# Substitutions in a minibinder against a rubrerythrin domain

The target was a rubrerythrin diiron-binding domain-containing protein from Candidatus Schekmanbacteria.

Target sequence: MGKNELAIQELIRAIQAEKWGYEFYLGASQRAKDLKAKKIFLRLTQEEVDHQLALKKLLEKMDEDWDIEELTPVAMPGTDLPSLKKIAQSRISDKEALEIGIKMEEAAVNYYTELGRMVSSNEDKKFFKQLVEFEKEHLTSLQKSYSVIFDKS

Starting minibinder: MVTADEIKRELARMSPDDLRQLQAVLRYYNAGDEEAVRRLASSPRVKELIALLREVDAEFDRLPEKSPEEQAAVIKLHLEGRSLIFHAIMERLQ

In silico complex, binder last:
Amino acid sequence: MGKNELAIQELIRAIQAEKWGYEFYLGASQRAKDLKAKKIFLRLTQEEVDHQLALKKLLEKMDEDWDIEELTPVAMPGTDLPSLKKIAQSRISDKEALEIGIKMEEAAVNYYTELGRMVSSNEDKKFFKQLVEFEKEHLTSLQKSYSVIFDKS
Amino acid sequence: MVTADEIKRELARMSPDDLRQLQAVLRYYNAGDEEAVRRLASSPRVKELIALLREVDAEFDRLPEKSPEEQAAVIKLHLEGRSLIFHAIMERLQ
Repeated sequence: MGKNELAIQELIRAIQAEKWGYEFYLGASQRAKDLKAKKIFLRLTQEEVDHQLALKKLLEKMDEDWDIEELTPVAMPGTDLPSLKKIAQSRISDKEALEIGIKMEEAAVNYYTELGRMVSSNEDKKFFKQLVEFEKEHLTSLQKSYSVIFDKS
Repeated sequence: MVTADEIKRELARMSPDDLRQLQAVLRYYNAGDEEAVRRLASSPRVKELIALLREVDAEFDRLPEKSPEEQAAVIKLHLEGRSLIFHAIMERLQ
């Protein structure tokens, strides 16, 4: 009871964080000036949707039927990021957007690693291990884009 | 031009071992590490999928040269292809 209830709460929180990432990357892609930056922001926008759907499927396995479309976006736990409203109003650069994305993905790696430790079944541990690998790939891709675009010297 | 159906068909041919290899190779592919991709991609099915992704990425790199309708189609294909791969790995890899 207690462990399953905590896992459900953490899954809901994870979906809220993926929704935050979706809104962030969508805005960044629309404002991107560099084609390489636009490409990665677009890809990550879609992958945030895919992560939400994968997490929803896991909730359904736990007999939880949540309407994830109604969940409020909330930034990944352990971050000190500006609100989505402030980001949109500030007209941040591609460089700033990549920096925010890197912070988000670092936090996602940590958070999903901890969720993998909280779940009990080997199938669920494997689910989070695979998700962590996707979040690490996101982090690497953002860091590579940052380096290619801004570290040319 | 590559289609989402082609990507889907290649994924459907993959064994769990193919999907594990794809996941490992994809990290290096996205990082632009062609030597690692060549070294690690041994399955014909993984090689074919990577080749399809290269074609999609090449079309994306030419977006400024395309009409608005062509740009939308290339973006949709890029996103749909990546989504198909993600779901195959998450749903079928044990």

Every structure and binding effect here was computed, not measured.

## Binder helices 2 and 5

Let's begin with round 1 and N30D, in binder helix 2. Once it was introduced, predicted binding was neither tighter nor weaker than for the reference, meaning the best design so far. N30 had hydrogen-bonded to target E137. The aspartate formed a salt bridge with target R43 but sat against E137's like charge, so attraction and repulsion may have cancelled. The starting design stayed the reference.

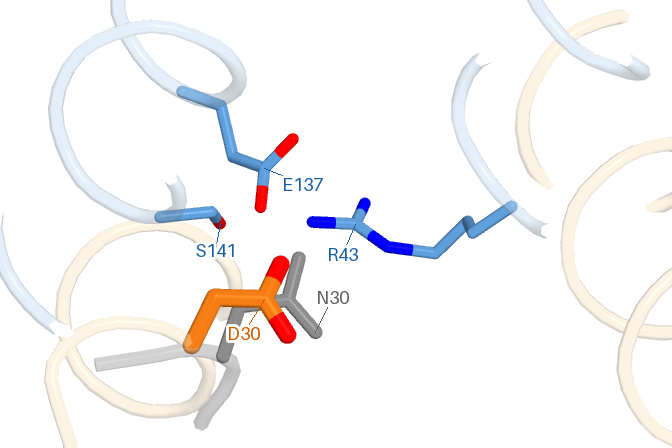
N30D beside target R43, E137 and S141, with the old side chain gray, the new one orange and target residues blue. Throughout, dashed lines are the polar contacts of just the one model drawn; the discussion ignores those that don't recur across predictions.

In round 2, R27N/R82K left the modelled hold on the target far looser. In helix 2, R27 had only grazed the target, while the asparagine rested on target E137. In helix 5, the lysine lay against target R43, positive beside positive, as the arginine had. These contacts did not explain so large a loss.

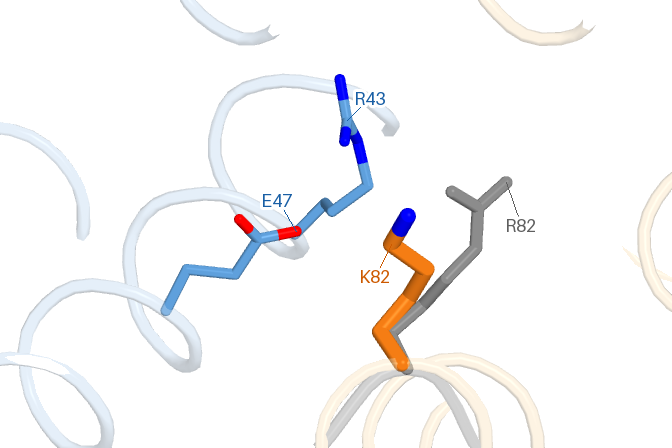
R82K with target R43 and E47.

Round 3 brought R82K/Q94R, which was predicted to perform worse than the reference. At the binder's C-terminus, Q94 had made a backbone hydrogen bond to target K126; the arginine instead touched target F127 and approached the like charge of target K61. Both rejected pairs contained R82K, which made it a suspect, but it was never tried alone.

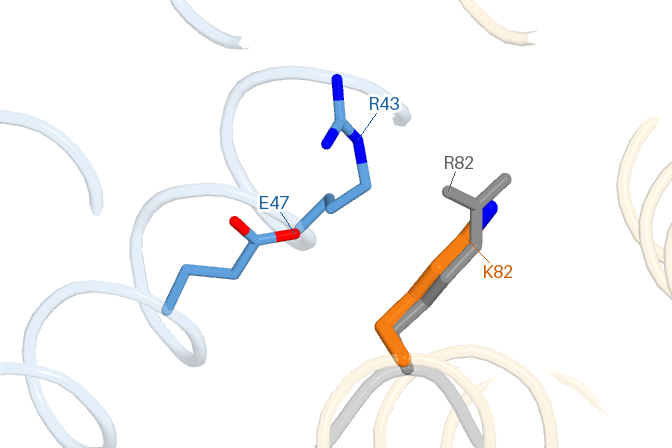
R82K near target R43 and E47.

With L79E/I89K, in round 4, the binder became far weaker in the prediction. Both positions lie in helix 5. The glutamate kept the leucine's contact with target Q46 but lost target L42, and the lysine took the isoleucine's place on target F134. Putting charges beside hydrophobic residues was probably costly, though we cannot divide the blame.

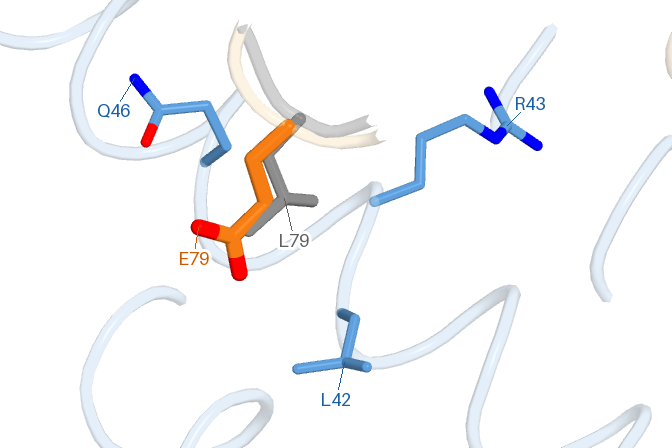
L79E with target L42, R43 and Q46.

Round 5's Q21E left the predicted hold as it was. Neither side chain at this helix 2 position touched the target consistently, which probably explains the indifference. We kept the starting design.

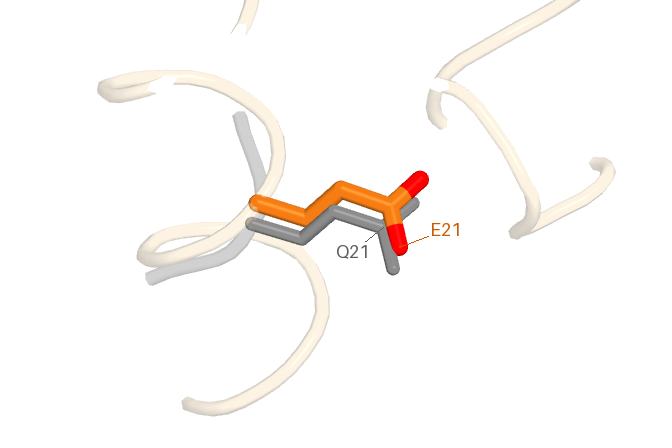
Q21E, with no target residue near enough to draw.

In round 6, the N30D/H87F form was computed to perform better, and it became the reference. D30 repeated its exchange with target R43 and E137. In helix 5, H87 had hydrogen-bonded to target D50; the phenylalanine gave up that bond, stayed against D50 and reached target L53. Since N30D alone had changed little, the added hydrophobic packing was the likelier cause, though the two substitutions may have cooperated.

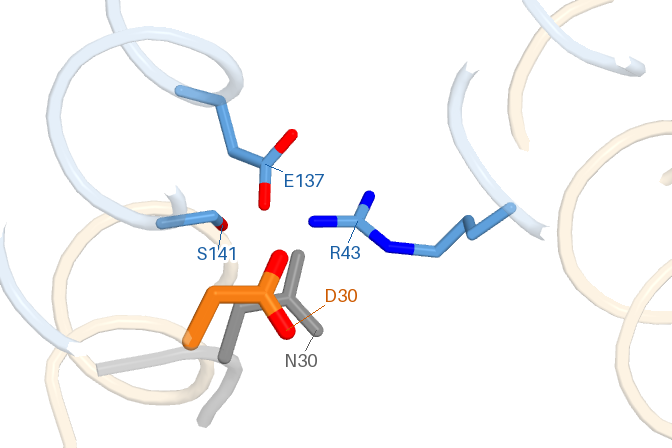
N30D with target R43, E137 and S141.

## Around target L35 to Q46

Once L79M was introduced in round 7, the binder became tighter in the model, and we carried it forward. In the reference, the leucine had lain on target R43 and Q46. Methionine, longer and more flexible, spanned target L42, T45 and Q46, and presumably fitted that surface better. Nearby, binder H78 gained a hydrogen bond to the backbone of target K39.

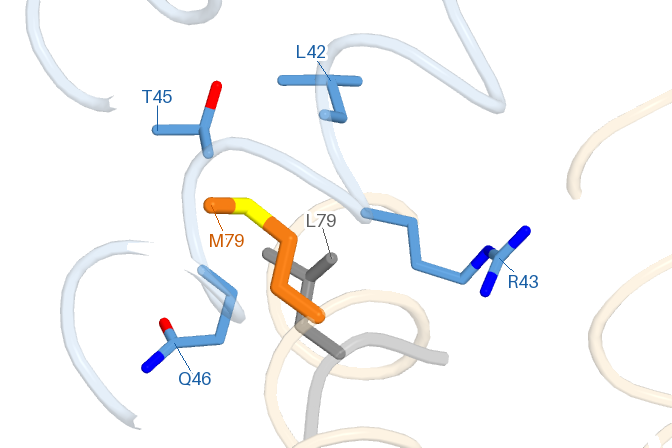
L79M among target L42, R43, T45 and Q46.

Round 8, F60Y/F87W, left the expected hold about the same and was not kept. In helix 4, F60 had covered target L35, K38, K39 and L42. Tyrosine hydrogen-bonded to the backbone of L35 and K39 but let go of K38 and L42. Meanwhile, the tryptophan added a hydrogen bond to target D50 and reached target A54 and K57. More contacts, then, need not mean a better design.

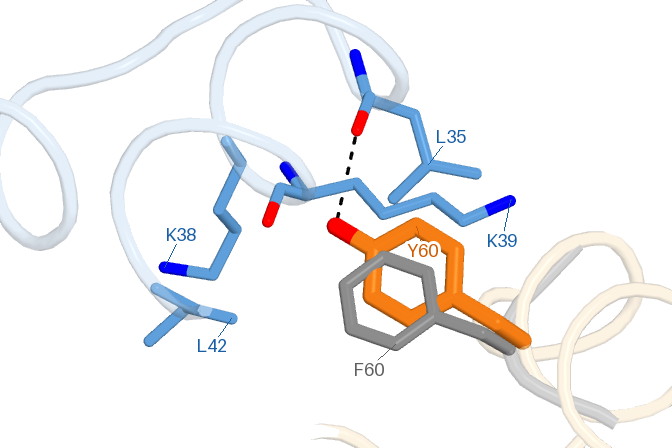
F60Y with target L35, K38, K39 and L42.

## The loop after binder helix 2

In round 9, the G32Y form outperformed the reference in the prediction and replaced it. The glycine had made no lasting contact, whereas the tyrosine lay against target K36 and V148. An aromatic ring suits both a valine and the hydrocarbon stem of a lysine, so it probably extended the interface. Binder D30 and A31 also gained contacts, with target S141 and K144 respectively.

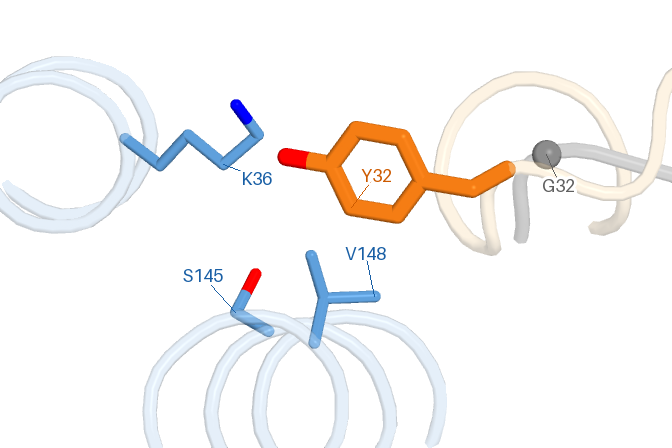
G32Y with target K36, S145 and V148.

## Target R43 and F134

With H78R, in round 10, predicted binding became weaker. This helix 5 histidine had rested on target K39 and R43. Arginine preserved the K39 contacts, including the backbone hydrogen bond, but lost the packing on R43 and brought a positive charge close to it. Repulsion was a plausible cause, and we kept the histidine.

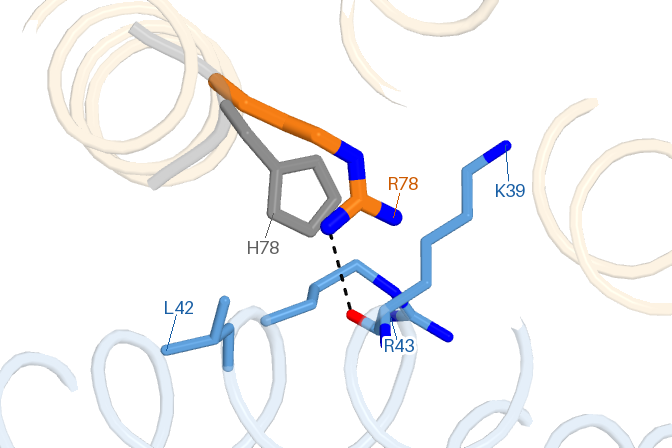
H78R with target K39, L42 and R43.

In round 11, I89V left the computed hold unchanged. Valine touched target Q130 and F134 just as isoleucine had, so a slightly smaller hydrophobic side chain apparently sufficed. The reference stood.

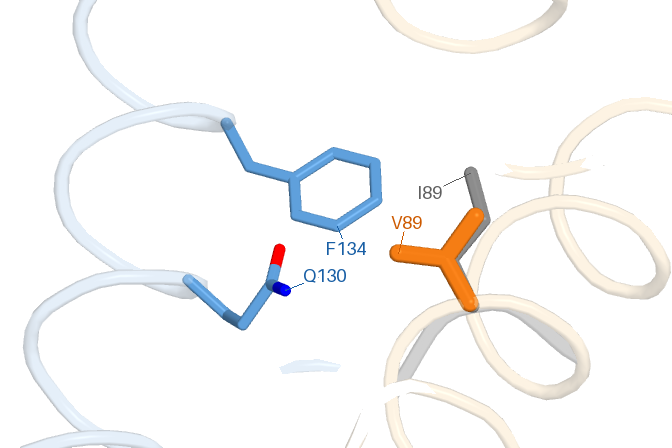
I89V with target Q130 and F134.

Round 12's Q23L form was predicted to perform on a par with the reference, and was set aside. In helix 2, a hydrogen bond to target Q130 gave way to packing on target E133 and F134. Contacts elsewhere came and went, and the exchange seems to have been roughly even.

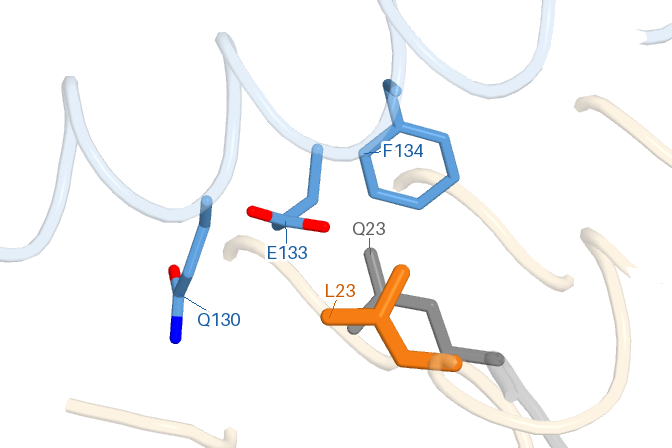
Q23L with target Q130, E133 and F134.

## Binder helix 4

Once D61Q was introduced in round 13, the modelled binding was neither tighter nor weaker. The aspartate's salt bridge to target K39 disappeared, and the glutamine only brushed target L35. Perhaps binder D57, which also paired with K39, was enough. We stayed with the reference.

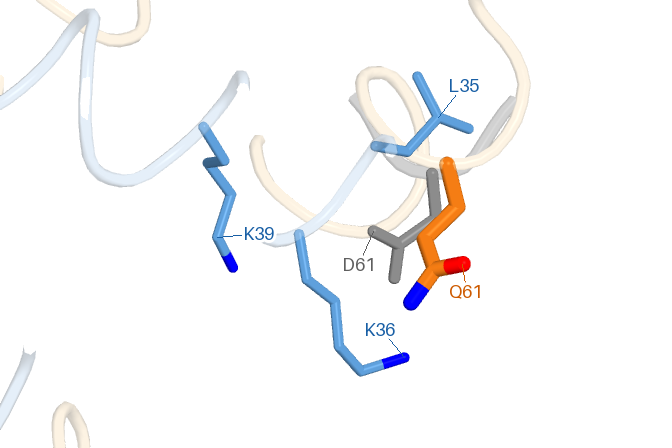
D61Q with target L35, K36 and K39.

Next door, in round 14, F60D left the predicted hold far looser. Of the patch the ring had covered, aspartate touched only target K39. Binder Y32 also lost its contacts with target K36 and V148. You might expect an acid to suit these lysines, but the site appeared to need a broad surface over their stems and the neighboring leucines.

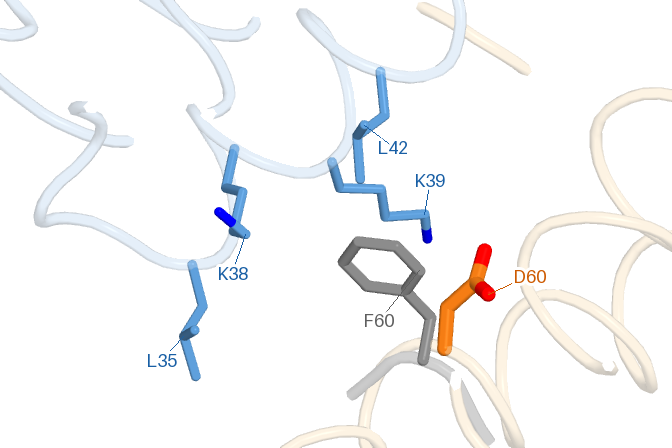
F60D with target L35, K38, K39 and L42.

In round 15, the D57G form was computed to match the reference, which stayed in place. Glycine lost the salt bridge to target K39 but made a backbone hydrogen bond to it. Set beside D61Q, this suggested that either salt bridge could be spared; removing both was not tested.

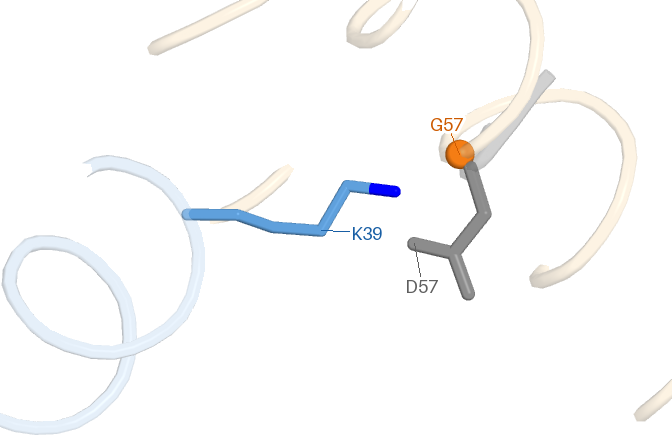
D57G with target K39.

## Binder helix 5 and its neighbors

With M79G, in round 16, the binder became weaker in the prediction and the substitution was dropped. Glycine abandoned target L42 and T45 and scarcely reached target Q46. The lost packing probably mattered, consistent with methionine's earlier advantage over leucine, and glycine also tends to destabilize helices.

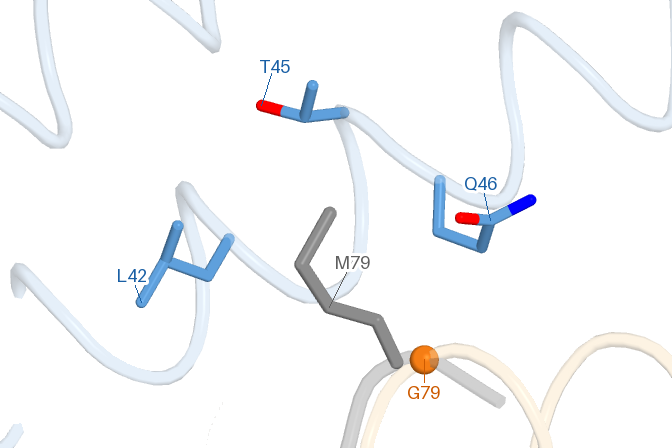
M79G with target L42, T45 and Q46.

Round 17, A31Y/F86K, left the modelled hold far looser. At the end of helix 2, the tyrosine added target T140 and S141 to the alanine's contact with K144. F86 had sat among target D50, H51, A54, L131 and F134; the lysine kept F134 and formed salt bridges with target E47 and D50, but lost H51, A54 and L131. Ion pairs may have been poor compensation for that ring, although the bulky tyrosine could also have been responsible.

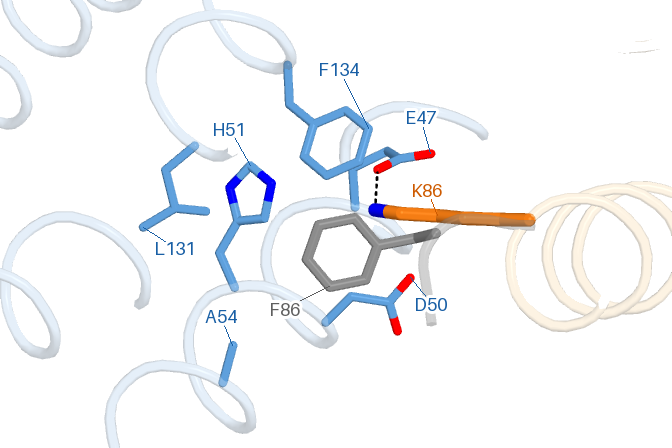
F86K with target E47, D50, H51, A54, L131 and F134.

In round 18, the H78F form was predicted to perform on a par with the reference and was not adopted. Phenylalanine lost the hydrogen bond to the backbone of target K39, but packed on target K39, L42 and R43. Both rings thus did better than arginine, which fitted the idea that positive charge was unwelcome here.

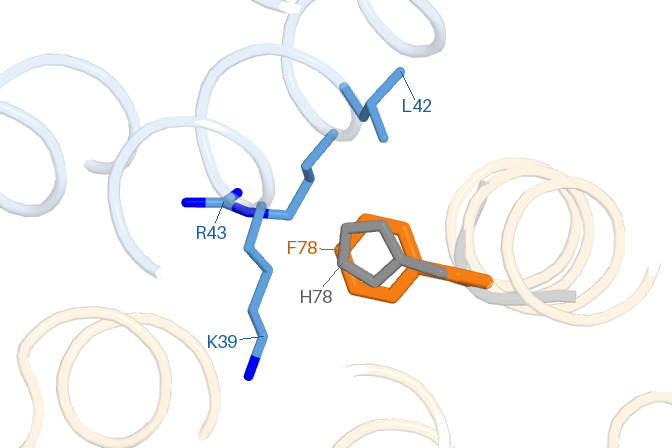
H78F with target K39, L42 and R43.

## What the target wants

The best design overall was the reference from round 9, carrying N30D/G32Y/L79M/H87F. It was predicted to bind far better than the start, with a confidently modelled interface.

Final sequence: MVTADEIKRELARMSPDDLRQLQAVLRYYDAYDEEAVRRLASSPRVKELIALLREVDAEFDRLPEKSPEEQAAVIKLHMEGRSLIFFAIMERLQ

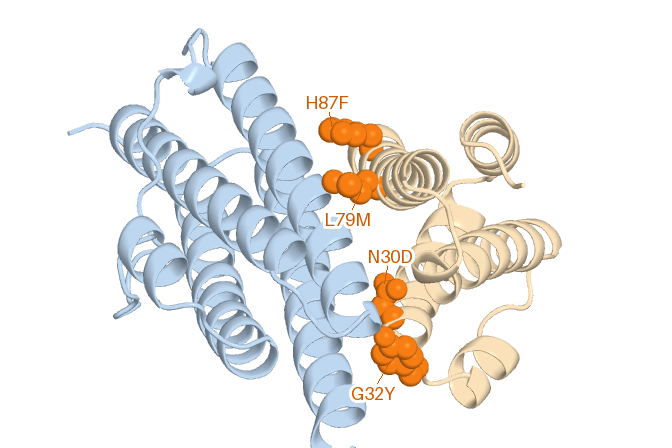
The final complex, target pale blue and binder pale orange, with side chains that differ from the start shown as orange spheres.

So what should you take away? The predictions favored hydrophobic and aromatic coverage of the target's helices. They favored a ring at binder position 60 over target L35 to L42, methionine at 79 across target L42, T45 and Q46, and tyrosine at 32 against target K36 and V148. Phenylalanine at 87, reaching target L53, probably helped too. Around target F134, the best design retained binder F86, I89 and M90, although F86 was never changed alone and M90 was never varied.

The predictions tolerated either histidine or phenylalanine at binder position 78, valine at 89, leucine at 23, and the loss of either salt bridge to target K39. They disfavored aspartate at 60, glycine at 79 and arginine at 78. With less certainty, because these substitutions came in pairs, they also argued against charges at 79, 86 and 89 and against replacing binder R82 with lysine.